# Designing an antibody Fv against a DUF4326 protein

The target is the DUF4326 domain-containing protein from Vapseptimavirus VAP7.

Target sequence: MAKCKAVHKNFNKYDVYIGRGGMWGNYAFEEGMTRSQAIAAYEKYLLADELLMAQLPTLIGKRLGCYCRREDDPTKSKPCHGDIIAKYVNRLGNPFFKSFTKRIMGLHRKHFPNSGVTIP

Starting Fv, numbered sequentially along each chain: VH: QVQLVQSGGGVVQPRRSLRLSCAASGFTFSHYFMHWVRQAPGKGLEWVAVILHNPGHTYYADSVKGRFTVSRDNSKNTLYLQMNSLRAEDTSVYYCARDHSLPLPSGYYTYTIDTWGQGTLVTVSS VL: QPVLTQPPSASGSPGQRVTISCSGSSSDIGDLDINWYQQLPGTAPKLLIYSDDNRPSGVPDRFSGSKSGTSASLAISGLQSEDEAVYYCAALGESLNSPAVFGGGTKLTVL

Structure prediction before any mutation:
């Protein structure tokens, strides 16, 4: 199963925009935070948001477009909140995270009852 | 059908308050960011506020910060704008609008304000 | 946050092609998705073009968008009298304080 990952939208093909203005923006960021603090704040924000968690199955295998990660030039690549999104997406269907997968698929079906999305 | 039906406008005196409502139908309201955009008579469009699907997250234009509050009741499919300390320059038609994902030819999606309410006039006059 | 500048007016005769420009205050417009809205007299704005050059369903193909460098353009071919409206460009920005910025609008007169 292809892994979800963050890529730079201007230098890579991507499937889902995750910057500000869209659903997946880091709205936990506050002025004055370091990059590390903003990423940690996003993790808490993501885990607390039922609708975002319910949508994680839609991101399986997708490239998440941001301004941080650089597949084309790893020396300029920086961590971002897209790494947090990808971390939790990539747990879906992993046998070490069965209870997580069950919870997320339950949320997905609650919010998107007509979705055909499944986890192998 | 996607619809946004607005209410609550009128004529008010400066420094008074008014609350606008925007009733949504034809889509799962709780899944979408919602915007307010205003237009002074004979003037252009000015973005005012956005509220995320998560009602605790709101952002405002500098011209209204501290005076206006956007809110939503997802159980009633309704968006609100509470306008306090109104000024003559707040006189405008106020539009609510939906932020929605639209497909690109590449197969990617982008976010766009795609659907607008009919507008409601607020006149601030002494 | 960018400032979007449009000419205040434009005109054309029926059947002609007109273009309406939208330029940014800096080179940053190239990184932004530019939308175009049509506002017919007395009505709410209607989405005409999104993400520089894409038409939503129901918008005729005589409306087209493009972006090059620091400037975006809306082109209307086969101009019709019902195209008389105000046209706004807008940028969906990455700023939390202004996730949408509108140009000043261009009033199109059909002669």
């Amino acid at each position: 199963m292809a892994k979800c990952k963050a890529v730079h939208k201007n230098f890579n093909k991507y499937d889902v925009y995750i910057g500000r203005g869209g659903m997946w923006g880091n709205y936990a960021f506050e002025e004055g935070m370091t990059r590390s603090q903003a990423i940690a704040a996003y993790e808490k924000y993501l885990l607390a948001d039922e609708l975002l968690m319910a949508q994680l199955p839609t991101l399986i295998g997708k490239r998440l477009g941001c301004y941080c990660r650089r597949e084309d030039d790893p020396t300029k690549s920086k961590p971002c909140h897209g790494d947090i999104i990808a971390k939790y997406v990539n747990r879906l269907g992993n046998p070490f995270f069965k209870s997580f997968t069950k919870r997320i698929m339950g949320l997905h079906r609650k919010h998107f009852p007509n979705s055909g999305v499944t986890i192998p | 059908q996607v619809q946004l039906v607005q209410s609550g406008g009128g004529v008010v005196q400066p420094r008074r308050s008014l609350r606008l409502s925007c009733a949504a139908s034809g889509f799962t309201f709780s899944h979408y960011f919602m915007h307010w955009v205003r237009q002074a008579p004979g003037k252009g469009l000015e973005w005012v506020a956005v509220i995320l699907h998560n009602p605790g997250h709101t952002y405002y234009a500098d011209s209204v910060k501290g005076r206006f509050t956007v809110s939503r009741d997802n159980s009633k499919n309704t968006l609100y704008l509470q306008m306090n300390s109104l000024r003559a320059e707040d006189t405008s038609v106020y539009y609510c609008a939906r932020d929605h994902s639209l497909p690109l030819p590449s197969g990617y999606y982008t976010y766009t304000i795609d659907t607008w309410g009919q507008g409601t006039l607020v006149t601030v006059s002494s | 946050q960018p400032v979007l500048t449009q000419p205040p007016s434009a005109s054309g005769s029926p059947g002609q092609r007109v273009t309406i420009s939208c330029s940014g205050s800096s080179s940053d417009i190239g990184d932004l998705d530019i939308n175009w809205y049509q506002q017919l007299p007395g009505t709410a704005p209607k989405l005409l073009i999104y993400s520089d050059d894409n038409r939503p369903s129901g918008v005729p193909d005589r409306f087209s968008g493009s972006k090059s460098g620091t400037s975006a353009s809306l082109a209307i071919s086969g101009l019709q009298s019902e195209d008389e409206a105000v046209y706004y460009c807008a940028a969906l920005g990455e700023s939390l304080n202004s996730p949408a910025v509108f140009g000043g609008g261009t009033k199109l007169t059909v002669l």

Every structure and every mutation's effect here is inferred from computer predictions rather than measured.

## Heavy-chain N54Y

Problem: Does N54Y, in CDR-H2, weaken or strengthen the predicted association?

Solution: It weakens it greatly. Heavy-chain Asn54 only grazes target Asp49, and the tyrosine design has no reliable pose. A bulky ring may not fit this spot.

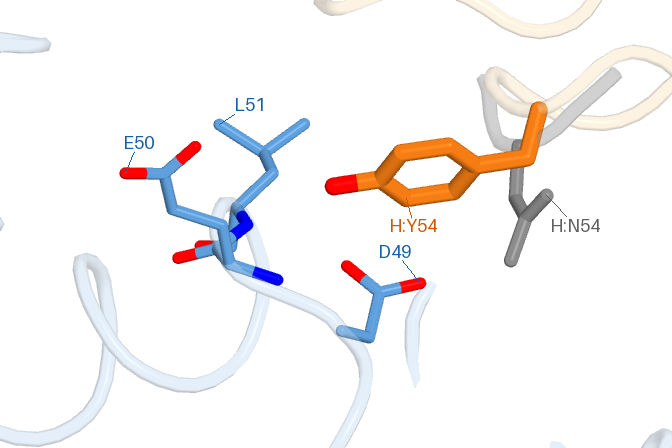
Heavy-chain N54Y, with the old side chain gray, the new one orange, and target Asp49, Glu50 and Leu51 blue. Only one of the repeated predictions is pictured each time, with dashes for its possible hydrogen bonds; a bond that most other predictions lack is treated as absent in the text.

## Heavy-chain H53V

Problem: What does the neighboring mutation H53V do to binding?

Solution: Predicted binding falls sharply. Heavy-chain His53 hydrogen-bonds to target Asp49 and nestles against Met23, Leu51 and Leu52. Valine cannot make that bond and has less reach, which may explain why no dependable pose emerges.

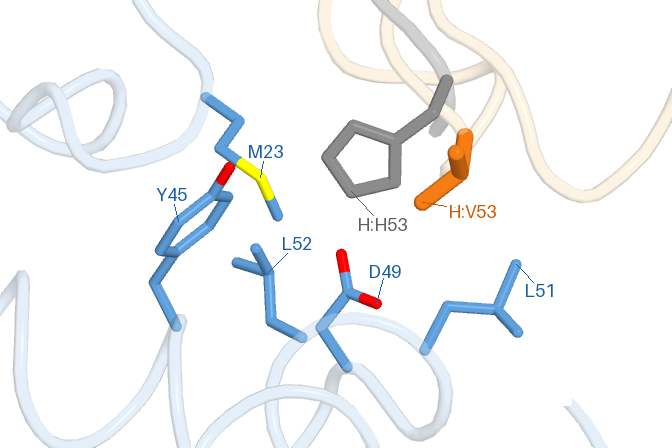
Heavy-chain H53V with target Met23, Tyr45, Asp49, Leu51 and Leu52.

## Heavy-chain Y111S

Problem: In your view, does Y111S, in CDR-H3, make the binder stick better?

Solution: No, predicted binding is much worse. Heavy-chain Tyr111 rests on target Gly22 and Met23. Serine is probably too small to cover that surface, and the binder's placement becomes uncertain.

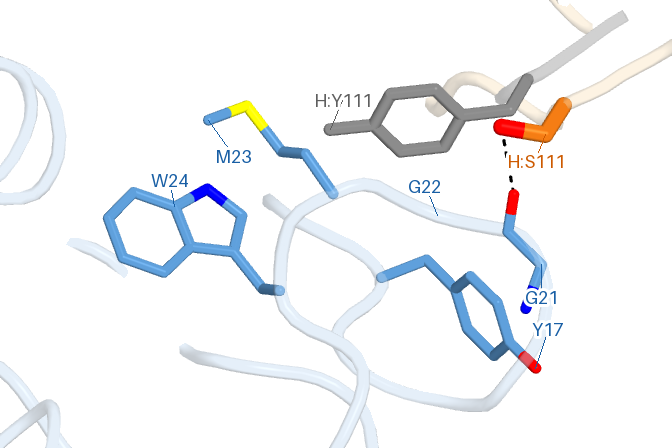
Heavy-chain Y111S with target Tyr17, Gly21, Gly22, Met23 and Trp24.

## Heavy-chain F33L + light-chain E94Y

Problem: Where does F33L + E94Y land relative to the working design, still the starting Fv?

Solution: Far below it in predicted binding. Heavy-chain Phe33, in CDR-H1, covers target Gly22, Met23 and Tyr27. Light-chain Glu94, in CDR-L3, hydrogen-bonds to target Tyr17 and Tyr67. A flat ring and a carboxylate disappear together, and either loss could explain the lack of a credible pose.

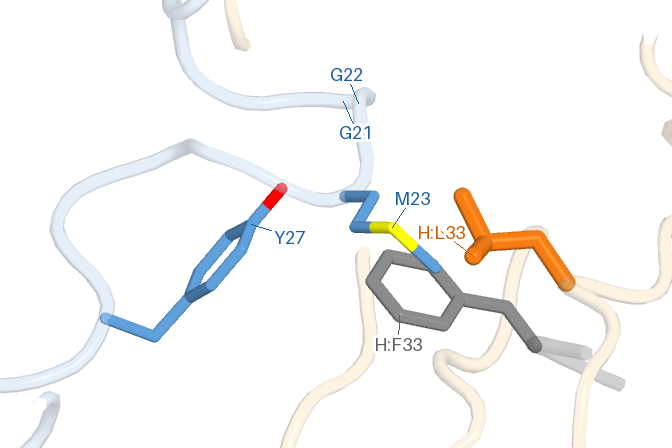
Heavy-chain F33L with target Gly21, Gly22, Met23 and Tyr27.

## Heavy-chain H53R

Problem: What is the predicted effect of H53R on binding?

Solution: Negative, strongly so. Arginine could in principle pair with target Asp49, but this design finds no convincing pose. Since valine also fares badly, the site seems to suit histidine's combination of a compact ring and hydrogen bonding.

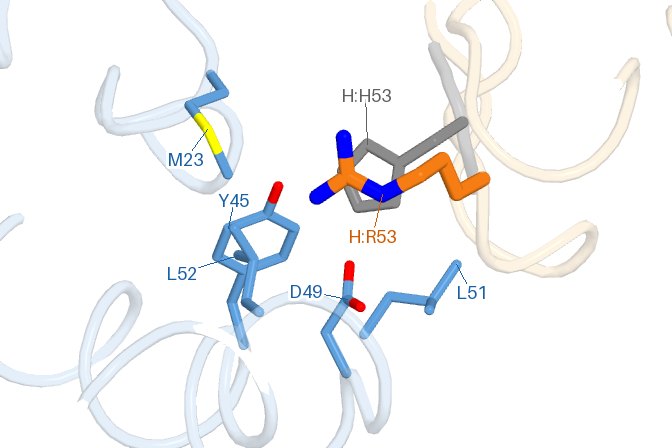
Heavy-chain H53R with target Met23, Tyr45, Asp49, Leu51 and Leu52.

## Heavy-chain H100N + Y109R

Problem: Does H100N + Y109R, in CDR-H3, weaken or strengthen the predicted association?

Solution: It strengthens it greatly, and both mutations enter the working design. Heavy-chain position 100 has no steady contact before or after. Heavy-chain Tyr109 brushes target Asp15 and Tyr17, whereas Arg109 brushes target Tyr14.

Elsewhere, light-chain Asp31 gains a hydrogen bond to target Asn10, and heavy-chain Tyr108 stops packing against target Tyr14. A positive charge near target Asp15 may help, but these contacts hardly explain so large a gain, and neither mutation can be credited alone.

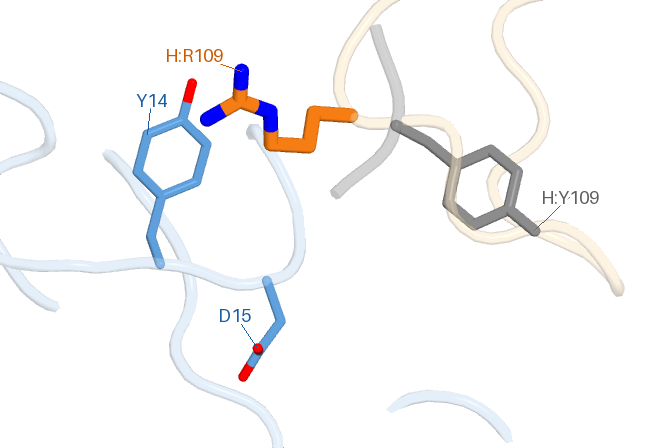
Heavy-chain Y109R with target Tyr14 and Asp15.

## Heavy-chain L104S + light-chain L96E

Problem: What does L104S + L96E do to binding?

Solution: It severely weakens predicted binding. Heavy-chain Leu104 has no steady target contact, while light-chain Leu96 lies against target Arg20. Glutamate might seem a natural partner for arginine, yet no reliable pose results. Lost nonpolar packing or an altered CDR-H3 shape could be responsible.

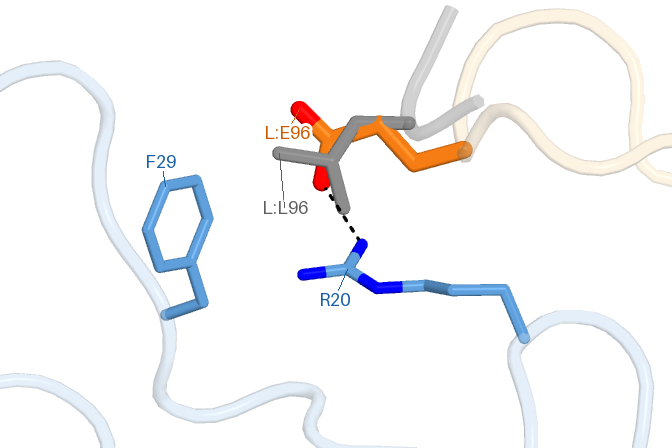
Light-chain L96E with target Arg20 and Phe29.

## Heavy-chain N54L + Y59A

Problem: Would you expect N54L + Y59A, in CDR-H2, to make the binder stick better?

Solution: No, predicted binding is far worse. Heavy-chain Asn54 only skims target Asp49, but heavy-chain Tyr59 packs against target Tyr27 and hydrogen-bonds to its backbone. Alanine has neither ring nor hydroxyl, a plausible cost, although the pose is unresolved and the leucine may also hurt.

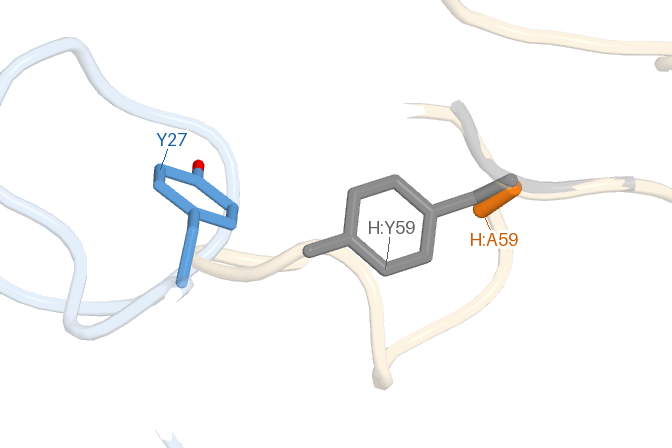
Heavy-chain Y59A, overlaid on the earlier design's pose, with target Tyr27.

## Heavy-chain P103I

Problem: Where does P103I, in CDR-H3, land relative to the working design?

Solution: Above it in predicted binding, so it is kept. Heavy-chain Pro103 lightly touches target Trp24 and Gln55, while isoleucine makes no steady contact. Heavy-chain Tyr111 gains a backbone-to-backbone hydrogen bond with target Gly21, and light-chain Asp31 loses its bond to target Asn10. The benefit is probably indirect: removing proline's backbone constraint may let the loop settle better.

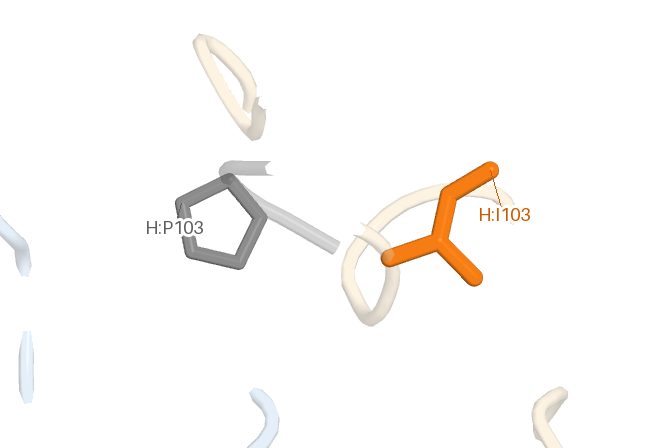
Heavy-chain P103I, with the old binder overlaid on the new pose and no target residue near enough to draw.

## Heavy-chain D99F

Problem: How does D99F, at the base of CDR-H3, affect predicted binding?

Solution: Positively, and it joins the working design. Heavy-chain Asp99 has no steady contact, but phenylalanine sits on target Gly22. Glycine leaves its backbone exposed, which likely suits a flat ring.

The pose also shifts. Heavy-chain His57 now packs against target Tyr27, and heavy-chain Tyr108 gains packing and a hydrogen bond with target Tyr14. Heavy-chain Leu102, Leu104 and Thr110 lose their packing against target Met23, Thr58 and Tyr17, respectively. The gain may reflect this whole rearrangement.

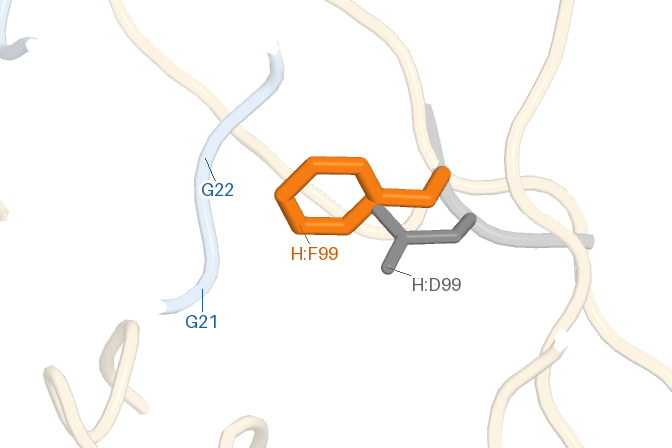
Heavy-chain D99F with target Gly21 and Gly22.

## Heavy-chain H31S

Problem: Does H31S, in CDR-H1, weaken or strengthen the modelled association?

Solution: It weakens it drastically. Heavy-chain His31 fits against target Leu51, His111 and Phe112, and hydrogen-bonds to that histidine. Serine is polar but probably too short to span this patch, and the design cannot be placed with confidence.

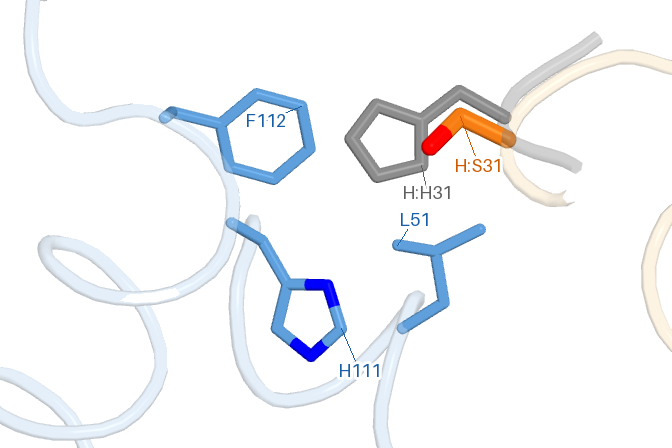
Heavy-chain H31S with target Leu51, His111 and Phe112.

## Heavy-chain S30V + light-chain S95W

Problem: What does S30V + S95W do to binding?

Solution: Predicted binding drops steeply. Before and after, heavy-chain position 30 just grazes target Leu51, as light-chain position 95 does target Arg20. Some contacts appear elsewhere, but heavy-chain Phe33 and His57 lose packing against target Gly22 and Tyr27, respectively, and heavy-chain Arg109 loses its bond to target Thr58's backbone. Extra bulk at either position may nudge the interface out of place.

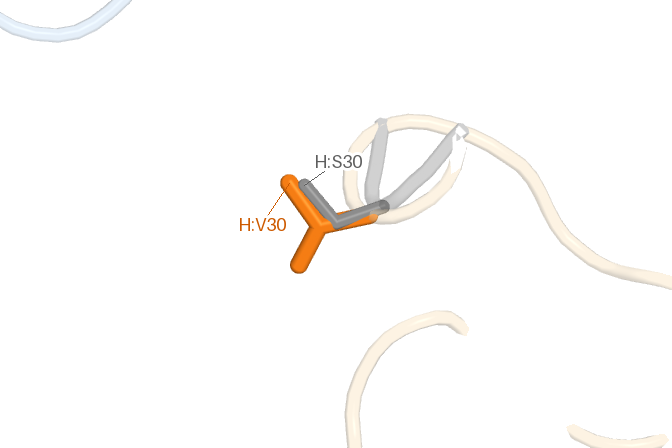
Heavy-chain S30V, with no target residue near enough to draw.

## Heavy-chain R109S + light-chain L92F

Problem: Do you think R109S + L92F makes the binder stick better?

Solution: No, it worsens predicted binding. By now heavy-chain Arg109 shares a backbone hydrogen bond with target Asp15, lies along target Val16 and hydrogen-bonds to target Thr58. Light-chain Leu92 packs against target Tyr17 and Gly21. Neither replacement holds a steady contact, so either could contribute. Light-chain Glu94 also loses a salt bridge to target Lys9, while gaining a hydrogen bond to target Tyr17.

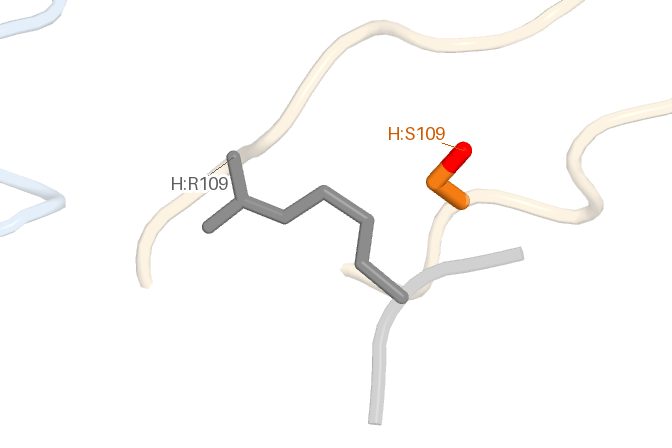
Heavy-chain R109S, with the old binder overlaid on the new pose and no target residue near enough to draw.

## Heavy-chain L52K

Problem: Where does L52K, in CDR-H2, land relative to the working design?

Solution: Far below it in predicted binding. Like leucine, heavy-chain Lys52 packs against target Tyr27, and it adds a hydrogen bond to target Tyr45 and a salt bridge to target Asp49. Heavy-chain Phe33 does slip off target Gly22, but the contacts explain the drop poorly. Burying a charge may cost more than the new bonds repay.

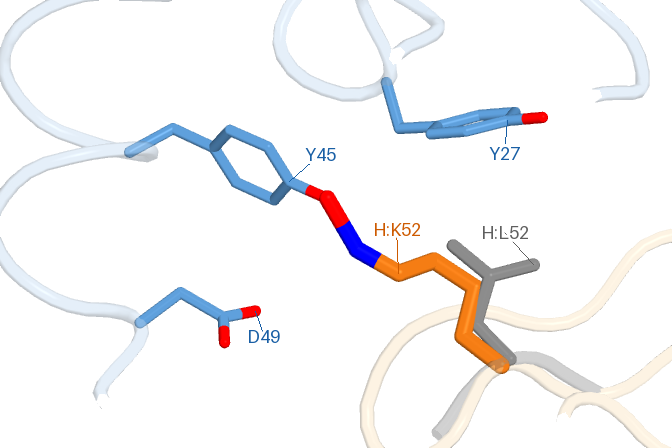
Heavy-chain L52K with target Tyr27, Tyr45 and Asp49.

## Heavy-chain H57L + Y108S

Problem: What is the predicted effect of H57L + Y108S on binding?

Solution: Negative, by a wide margin. In CDR-H2, Leu57 keeps histidine's packing against target Tyr45 but loses its packing and hydrogen bond with target Tyr27. In CDR-H3, Ser108 still touches target Tyr14 and Asp15, now bonding to Tyr14's backbone. Next door, heavy-chain Arg109 trades its hold on target Val16 and Thr58 for a backbone bond with target Tyr17. This design alone cannot separate the two mutations.

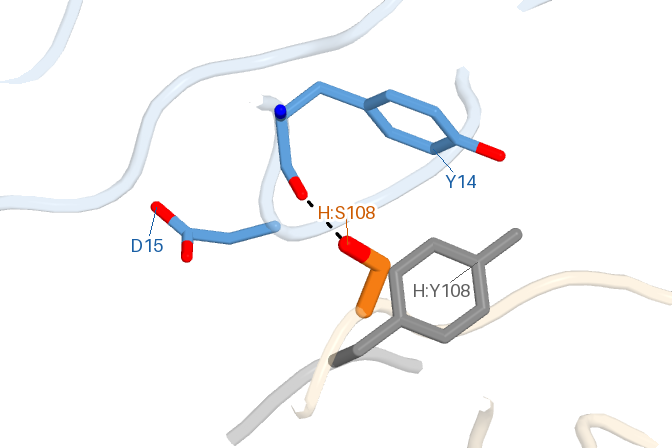
Heavy-chain Y108S with target Tyr14 and Asp15.

## Heavy-chain H57L

Problem: Does H57L alone weaken or strengthen the predicted association?

Solution: It does neither to any notable degree, and the working design keeps His57. Leucine again retains target Tyr45 and gives up target Tyr27. The previous loss therefore points to Y108S, alone or in combination: that tyrosine's ring may help position CDR-H3.

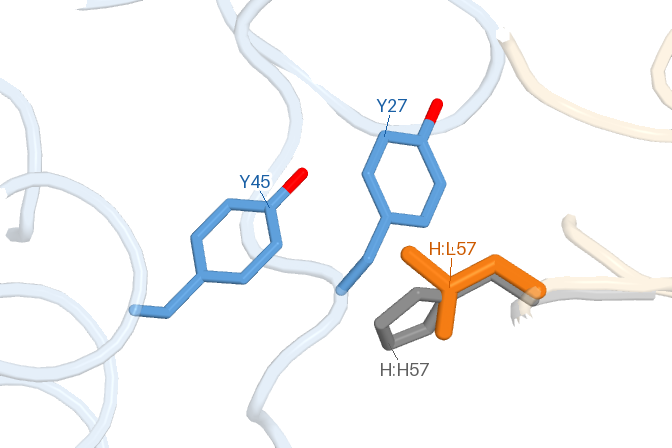
Heavy-chain H57L with target Tyr27 and Tyr45.

## Heavy-chain H53N

Problem: What does H53N do to binding?

Solution: It greatly weakens predicted binding. Heavy-chain His53 still bonds to target Asp49 and packs against target Leu51 and Leu52. Asparagine can donate a hydrogen bond, yet gives no trustworthy pose. Together with valine and arginine, this suggests that the ring's shape matters alongside its polarity.

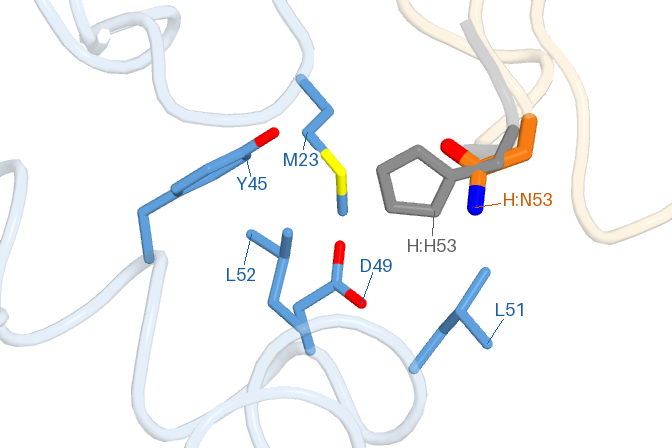
Heavy-chain H53N with target Met23, Tyr45, Asp49, Leu51 and Leu52.

## What this target wants from a binder

The best design carries heavy-chain D99F + H100N + P103I + Y109R. Its interface is modelled with confidence, and its predicted binding is far better than the starting design's.

Final sequence: VH: QVQLVQSGGGVVQPRRSLRLSCAASGFTFSHYFMHWVRQAPGKGLEWVAVILHNPGHTYYADSVKGRFTVSRDNSKNTLYLQMNSLRAEDTSVYYCARFNSLILPSGYRTYTIDTWGQGTLVTVSS VL: QPVLTQPPSASGSPGQRVTISCSGSSSDIGDLDINWYQQLPGTAPKLLIYSDDNRPSGVPDRFSGSKSGTSASLAISGLQSEDEAVYYCAALGESLNSPAVFGGGTKLTVL

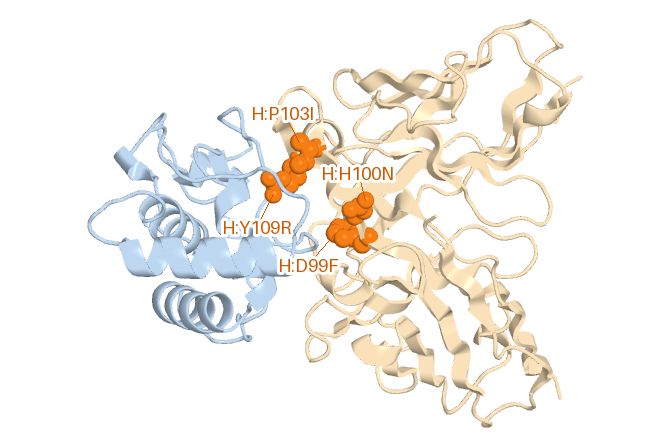
The final complex, with the target pale blue, the binder pale orange and the side chains that differ from the start as orange spheres.

The predictions favor aromatic rings at heavy-chain positions 33, 99 and 111, over the target loop around Gly22. They favor histidine at heavy-chain positions 31 and 53, where packing against target Leu51 comes with hydrogen bonds to target His111 and Asp49, respectively. Heavy-chain position 52 does better with leucine than lysine, and 103 with isoleucine than proline, while 57 tolerates leucine.

Paired mutations give less certain support for heavy-chain Tyr59 against target Tyr27, and for heavy-chain Tyr108 and Arg109 along target Tyr14 to Val16. The same caution applies to the nonpolar light-chain Leu92 and Leu96, and to acidic light-chain Glu94 beside target Lys9 and Tyr67.

The predictions disfavor shrinking the key rings, enlarging heavy-chain Asn54, adding bulk at heavy-chain Ser30 and light-chain Ser95 together, and introducing a charge merely because its opposite lies nearby on the target.